# Mutating a nanobody against a DUF2267 protein

The target was a DUF2267 domain-containing protein from Actinomycetes.

Target sequence: MKYNEFIEAVAGRVGGSQDEAAVLAVAVLATLAERLTADEAHDLSSELPKALQGPLRGRRSRPAEAFGVDEFVRRVAERAGVGPDRARVGTRAVFATLHEAVSGGEFRDVVAQLPPEFADLIETVPRHTRAPG

Starting nanobody, numbered sequentially along the chain: QVQLVESGGGLAQAGGSLRLSCAASGRTSDLQTMAWFRQPPGKEREFVAAGFKNVDFTYYADSVKGRFTISRDNAKNTVYLQMNSLKPEDTAVYYCAAIEEYYANLAYRYQYWGQGTQVTVSS

Structure prediction before any mutation:
């Protein structure tokens, strides 16, 4: 998936501008880099557009932090400068877009490092589409 | 420690242009995000633009998008803000800020701040 396609997919899912979608994407990826092992963050980055790889690759040999979904969403909200509800919507949108953009095996590897409370964040989120036609 | 020094502020007419510079010195190798914020008279400080080290993405507040361009010279540890099509509402003190992580628009998360440079846009 190309950068513009990734950002458009996030924007369609959050119902926002492409700039907000890009900020949310960077915020979620940077938060994932803290929550995942360095090896998994690197593997995930290799399946993303070049412009989105930096947030996942800036962490060399740091141990994964063990925080839950509420702290994850709080960090996304702070990084993106949005309220907690918008951060949760954005986090779900980015996870759904990752599921579409990367291989099924890579997405499964990411999910395997997340505790079960992340289930609601990793559920498929449909894009907000214009009327058919 | 990191020190940030802004320059290039001044008086402009509406529709005019200014270019701000922010030179970073000290232990700059770990900086990942450099950004511009501004504080209009009587208002809270607001985000303007951010650039990320080793990322082909620049982020702008809606109010400046298409008019302002952030760029970075890693060799000089300097970030620039080209401000075109200036409006009176762009009048503010402009601050350069930096952090060793990837952050977008939350001012309180930025670790290092310059002293600010005044930009005044007359109608």
């Amino acid at each position: 998936m190309k950068y513009n396609e990734f950002i458009e997919a996030v924007a369609g899912r959050v119902g926002g501008s492409q700039d907000e979608a890009a900020v949310l994407a960077v915020a979620v990826l940077a938060t994932l880099a803290e929550r995942l092992t360095a090896d998994e963050a690197h593997d995930l980055s290799s399946e993303l557009p070049k412009a989105l790889q930096g947030p996942l690759r800036g962490r060399r040999s740091r141990p994964a932090e063990a925080f839950g979904v509420d702290e994850f969403v709080r960090r996304v909200a702070e990084r993106a400068g949005v309220g907690p509800d918008r951060a949760r919507v954005g986090t779900r949108a980015v996870f759904a877009t990752l599921h579409e953009a990367v291989s099924g095996g890579e997405f499964r590897d990411v999910v395997a490092q997340l505790p079960p409370e992340f289930a609601d964040l990793i559920e498929t989120v449909p894009r907000h589409t214009r009327a058919p036609g | 420690q990191v020190q940030l020094v802004e320059s290039g502020g001044g008086l402009a007419q509406a529709g005019g242009s200014l270019r701000l510079s922010c030179a970073a010195s000290g232990r700059t190798s770990d900086l990942q995000t450099m950004a511009w914020f501004r504080q209009p008279p009587g208002k809270e400080r607001e985000f303007v633009a951010a650039g990320f080290k080793n990322v082909d993405f620049t982020y702008y507040a809606d109010s400046v998008k298409g008019r302002f361009t952030i760029s970075r010279d890693n060799a000089k540890n300097t970030v620039y803000l080209q401000m075109n099509s200036l409006k009176p509402e762009d009048t503010a003190v402009y601050y350069c800020a930096a952090i060793e992580e990837y952050y977008a628009n939350l001012a309180y998360r930025y670790q290092y701040w310059g002293q600010g440079t005044q930009v005044t846009v007359s109608s």

All structures and binding effects here are computed estimates, which only experiments could confirm.

## F52Y

The first mutation added a hydroxyl to Phe52 in the binder's CDR2. Its original contacts were unknown, since the starting design could not be placed reliably on the target. In the prediction, the change seemed to help, and this mutant became the working design. Tyr52 made no consistent contact with the target, leaving the gain unexplained.

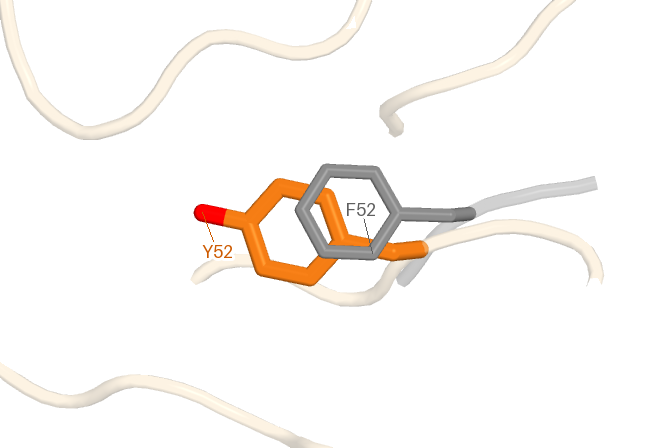
F52Y, with no target residue near enough to draw; close-ups show old side chains in gray, new ones in orange and target residues in blue. In every panel, a dashed line is a polar contact in that particular model; the text goes by what most predictions agree on, which may be fewer bonds.

## A104V

Ala104, in CDR3, lay against the target's Ala80 and formed a backbone-to-backbone hydrogen bond with its Arg79. With valine there, predicted binding deteriorated sharply. No dependable pose remained, so the mutation was dropped. A branched side chain may have been hard to accommodate with the loops as they then stood.

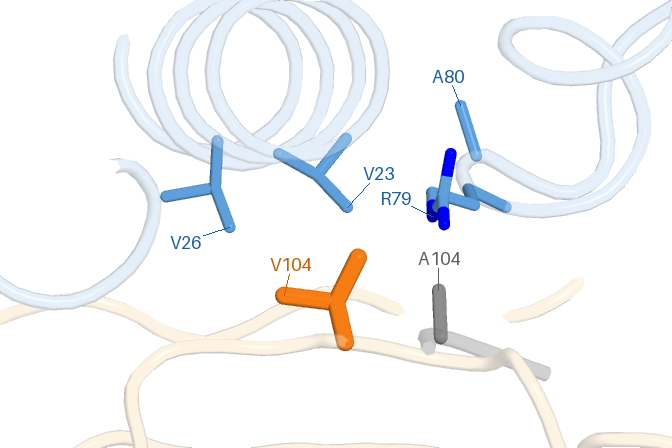
A104V beside target Val23, Val26, Arg79 and Ala80.

## F57Y, E100I, Y103S and A104V

This mutant combined the same valine with changes to Phe57, which rested on target Asp19, Ala22 and Val23; Glu100, which grazed Arg60; and Tyr103, which leaned on Glu78 and Arg79. Its modelled grip was far looser than the working design's, and it was discarded. The pose was uncertain, and since A104V alone had done similar damage, little could be learned about the other mutations.

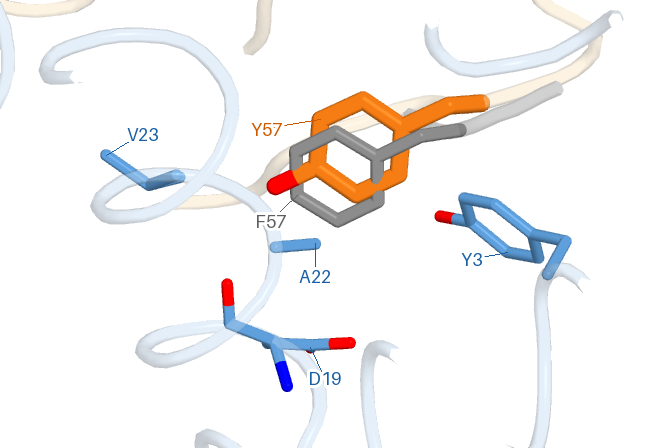
F57Y near target Tyr3, Asp19, Ala22 and Val23, with the mutant overlaid on the earlier pose.

## N54V, Y103N, A104L and R109K

Binder Asn54 brushed target Lys50, Ala51 and Gly54. Tyr103 and Ala104 met the stretch from Glu78 to Ala80, where Arg109 formed a salt bridge with Glu78. Predicted affinity decreased steeply, and the mutant was set aside. It had no reliable placement, perhaps because so much of CDR3's contact surface changed at once.

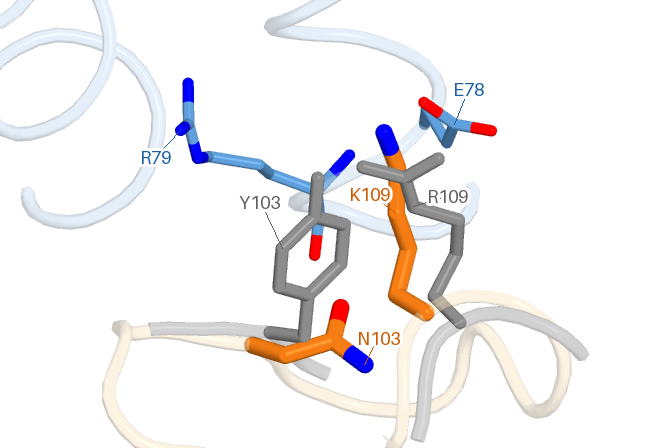
R109K and Y103N near target Glu78 and Arg79, with the mutant overlaid on the earlier pose.

## A104S and L106P

Here Ala104, next to target Arg79 and Ala80, became polar, while proline replaced Leu106, which touched Glu78 and Gly81. When both went into the binder, computed affinity fell a long way, and neither was kept. No convincing pose emerged. Proline restricts the backbone and may have distorted CDR3, though the serine could also have been responsible.

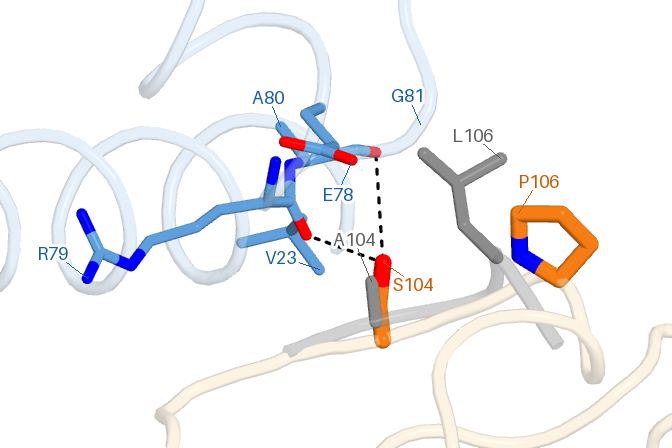
A104S and L106P with target Val23, Glu78, Arg79, Ala80 and Gly81.

## D56P

Asp56, in CDR2, only skimmed target Tyr3 and Ala51. The change to proline seemed to help predicted binding and joined the working design. Pro56 settled against both residues. Binder Tyr52 now reached Val26, and Val55 traded target Pro55 for Tyr3. A nonpolar ring probably suited this patch better than a carboxylate, and it may also have steadied the loop.

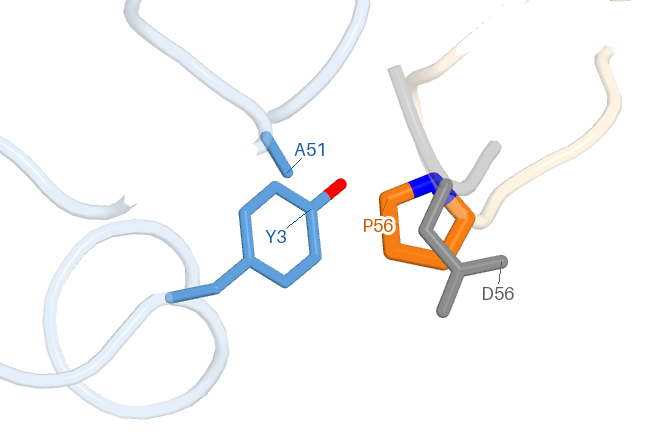
D56P next to target Tyr3 and Ala51.

## F57N and A104V

Phe57 now lay over target Ala22 and Val23, while Ala104 still met Arg79 and Ala80. With the pair of mutations, predicted binding improved greatly, and both were carried forward.

Asn57 hydrogen-bonded to target Tyr3 and Asp19 while staying against Asp19 and Ala22. Val104 kept the backbone bond to Arg79 and touched Val23, as did Tyr52. Binder Pro56 lost Ala51, and Lys65 lost a salt bridge with Asp19. The amide plausibly satisfied polar groups that a phenyl ring could not. Valine had been costly before D56P and F57N, so its effect apparently depended on its surroundings.

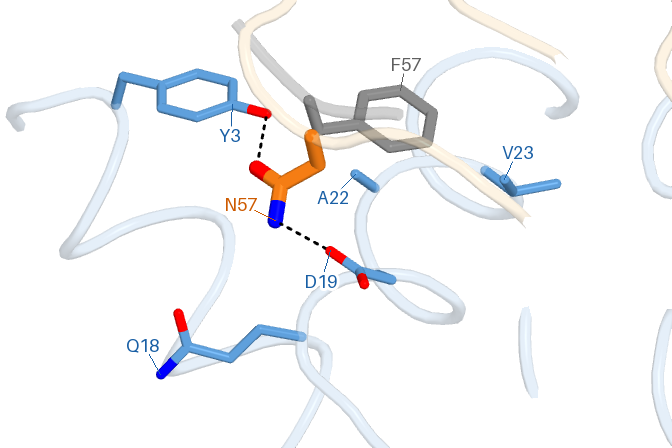
F57N among target Tyr3, Gln18, Asp19, Ala22 and Val23.

## Y52H

Tyr52 by now covered target Val23 and Val26. The histidine mutant's modelled grip was about as tight as before, so tyrosine stayed. His52 retained only Val26, while binder Tyr59 gained Asp19 and Val55 lost Tyr3. A smaller aromatic ring seemed sufficient here.

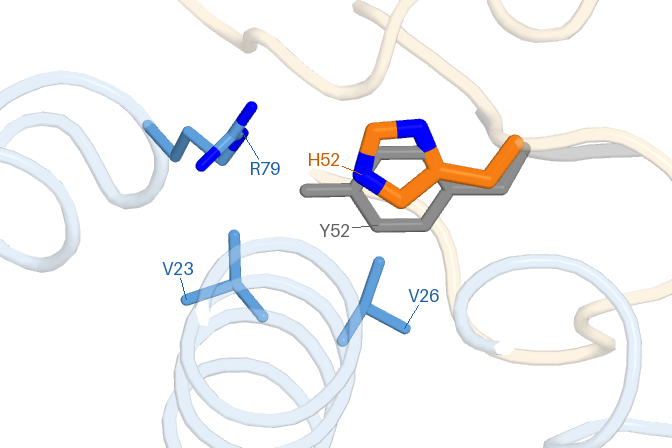
Y52H near target Val23, Val26 and Arg79.

## N54G, N57F, T58N and L106S

Binder Asn54 and Thr58 had only glancing contacts, with Ala51 and Asp19 respectively. Asn57 bonded to Tyr3 and Asp19, and Leu106 rested on Glu78. Predicted affinity decreased drastically, and the set was rejected. The complex could no longer be modelled with confidence. Losing Asn57's hydrogen bonds probably contributed, but its share could not be separated from the rest.

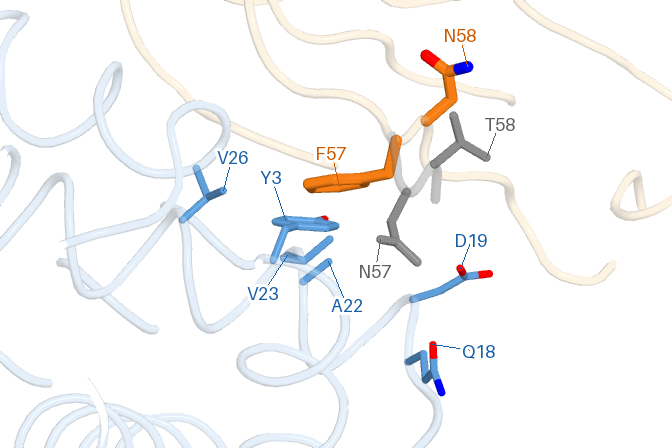
N57F and T58N with target Tyr3, Gln18, Asp19, Ala22, Val23 and Val26.

## Y52W, N54T, Y59D and Y103K

These mutations replaced Asn54, at the fringe of target Ala51, and three tyrosines: Tyr52 on Val23 and Val26, Tyr59 on Val23, and Tyr103 on Glu78 and Arg79. When they entered the binder, computed affinity plunged, so none was retained. The pose became unreliable. Swapping rings for charges, particularly beside hydrophobic Val23, was one possible cause.

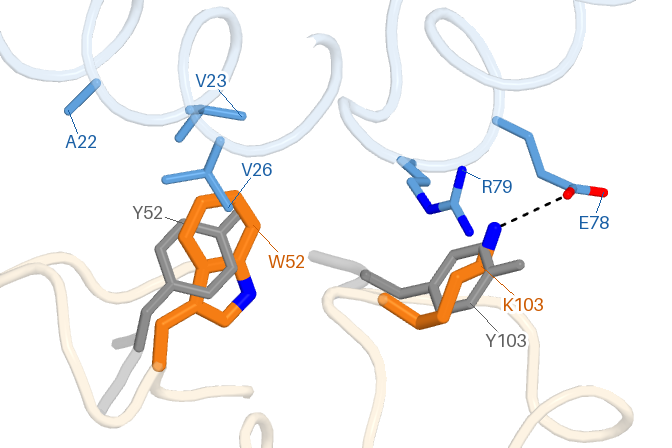
Y103K and Y52W with target Ala22, Val23, Val26, Glu78 and Arg79.

## Y52T, Y59T, Y102P and R109K

Tyr52 and Tyr59 shared target Val23, and Arg109 paired with Glu78. Tyr102, in CDR3, spanned target Val26, Ala30, Gly54 and Pro55. The combined change seemed to hurt predicted binding badly and was abandoned. No trustworthy pose was found, perhaps because the smaller residues left much of the target's nonpolar surface uncovered.

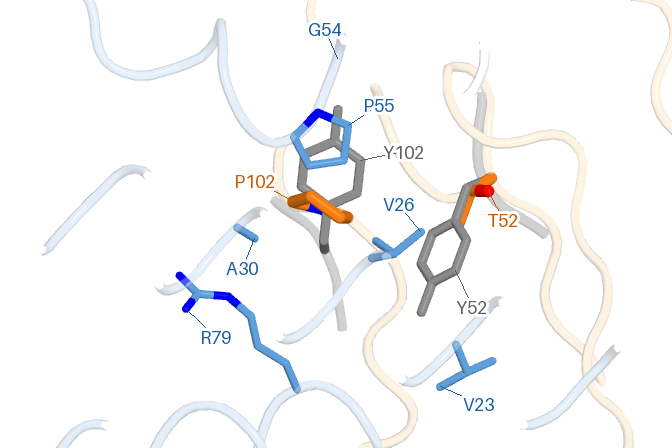
Y102P and Y52T with target Val23, Val26, Ala30, Gly54, Pro55 and Arg79, the mutant overlaid on the earlier pose.

## Y102G

This mutation removed only the Tyr102 side chain from its place among target Val26, Ala30, Gly54 and Pro55. Predicted binding deteriorated severely relative to the working design, which kept its tyrosine. The mutant had no settled pose. The ring likely served as an anchor, filling space that small target side chains left open, and glycine may also have loosened the loop.

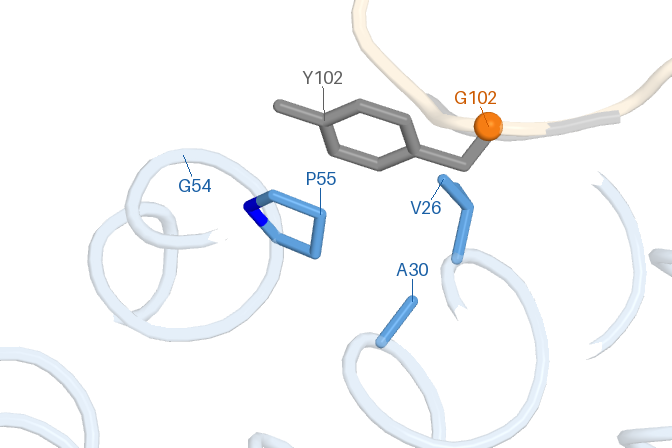
Y102G with target Val26, Ala30, Gly54 and Pro55.

## N54G, I99T, L106A and Q111D

Asn54 grazed target Ala51 and Leu106 lay against Glu78, while Ile99 and Gln111 had no lasting contact with the target. This mutant's modelled grip was tighter, making it the working design.

Gly54 and Ala106 touched their partners only lightly, and Thr99 and Asp111 still had none. Elsewhere, binder Tyr59 gained Asp19 and Glu101 lost a salt bridge with Arg79. These contacts did not readily explain the improvement, and no single mutation could be credited.

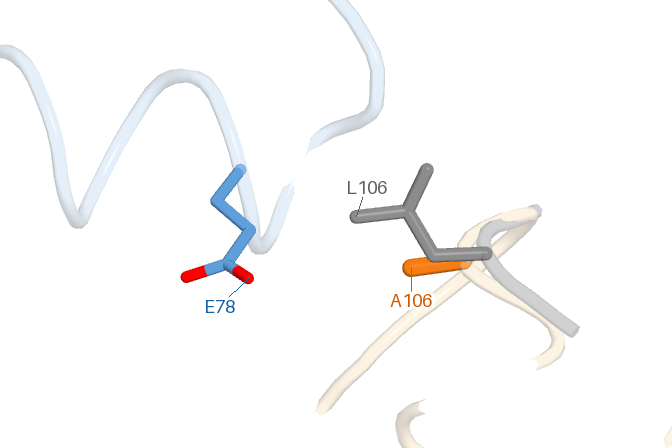
L106A beside target Glu78.

## R109N

Arg109 still formed its salt bridge with target Glu78. With neutral asparagine in its place, predicted affinity was roughly maintained, and the working design stayed unchanged. Asn109 hardly reached Glu78. Binder Asn57 drew against Tyr3 and Val104 against Ala80, while Tyr102 lost contact with target Gly54. The salt bridge appeared dispensable, as charge pairs exposed to water often are.

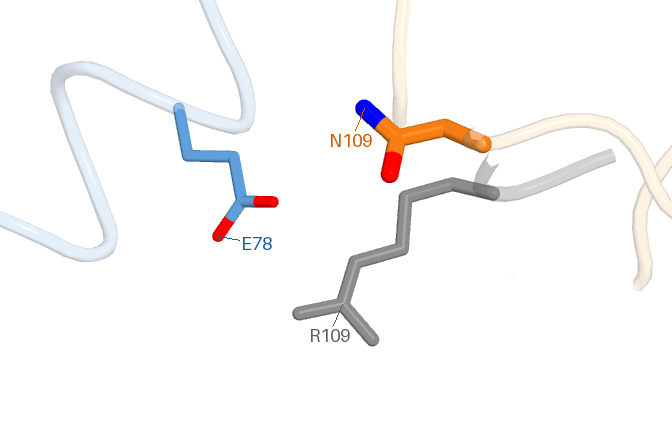
R109N beside target Glu78.

## V104L and D111Q

Val104 touched target Val23 and bonded to the Arg79 backbone, whereas Asp111 had no steady partner. When leucine and glutamine went in, computed affinity held about level, and neither was adopted. Leu104 preserved those interactions and added Ala80, Gln111 stayed out of contact, and binder Val55 lost Tyr3. In this background, position 104 evidently had room for a larger aliphatic side chain.

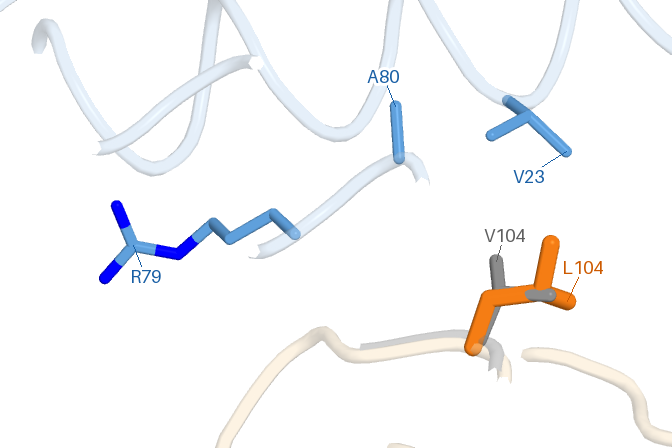
V104L with target Val23, Arg79 and Ala80.

## N57F

Asn57 hydrogen-bonded to target Tyr3 and Asp19 and sat against Ala22. Restoring phenylalanine seemed to hurt predicted binding, so asparagine remained. Phe57 lay on Ala22 and Val23 without those hydrogen bonds. Binder Tyr52 lost Val23, although Val55 gained Val26 and Arg109 pressed against Glu78. This isolated change suggested that the polar bonds were worth more than the added hydrophobic contact.

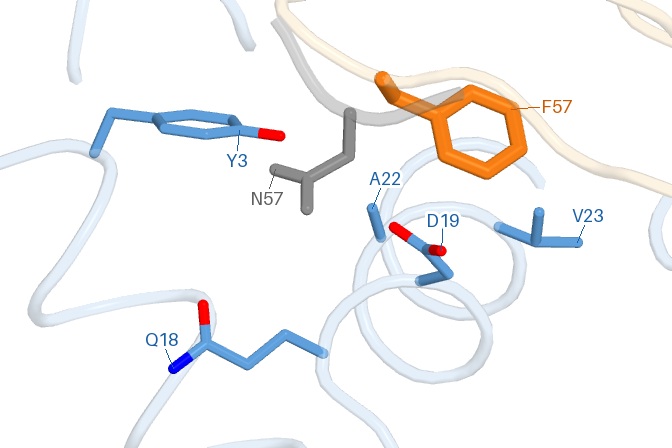
N57F among target Tyr3, Gln18, Asp19, Ala22 and Val23.

## The final design

The best design carried F52Y, N54G, D56P, F57N, I99T, A104V, L106A and Q111D. It was predicted to bind far better than the start, with a confidently modelled interface.

Final sequence: QVQLVESGGGLAQAGGSLRLSCAASGRTSDLQTMAWFRQPPGKEREFVAAGYKGVPNTYYADSVKGRFTISRDNAKNTVYLQMNSLKPEDTAVYYCAATEEYYVNAAYRYDYWGQGTQVTVSS

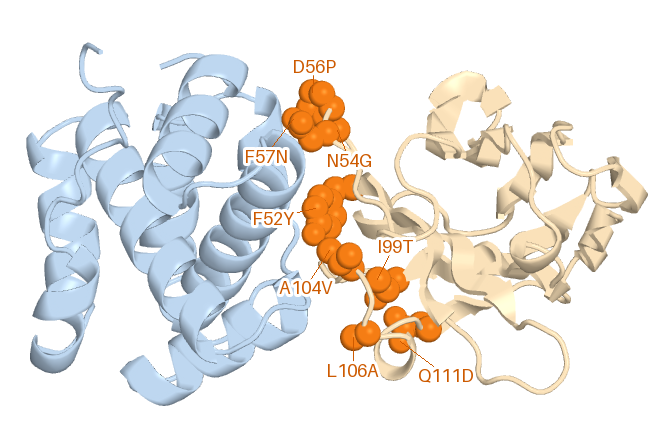
The final complex, with the target pale blue, the binder pale orange and side chains that differ from the start as orange spheres.

## What this target wants from a binder

The predictions favored aromatic cover for the target's nonpolar helical surface. Binder Tyr102 lay across Val26, Ala30, Gly54 and Pro55, and hydrogen-bonded to the Gly54 backbone. Tyr52 covered Val23 and Val26, though histidine served about as well, and Tyr59 met Asp19, Glu20 and Val23. Near target Tyr3, the models preferred proline at 56, alongside Val55, and a small hydrogen-bonding side chain at 57, where asparagine also engaged Asp19.

At target Glu78 and Arg79, the favored arrangement had Tyr103 against both, Tyr108 hydrogen-bonded to Glu78, and the backbone of residue 104 bonded to Arg79. Valine and leucine both appeared to suit 104 once Pro56 and Asn57 were present. Position 109 did not seem to need its charge, nor 106 a large side chain.

The predictions argued against stripping the ring from 102, returning phenylalanine to 57, or enlarging 104 without regard to CDR2. Every mutant that replaced Tyr59 or Tyr103 also fared poorly, but always with other mutations present, so the case for keeping those rings was less certain.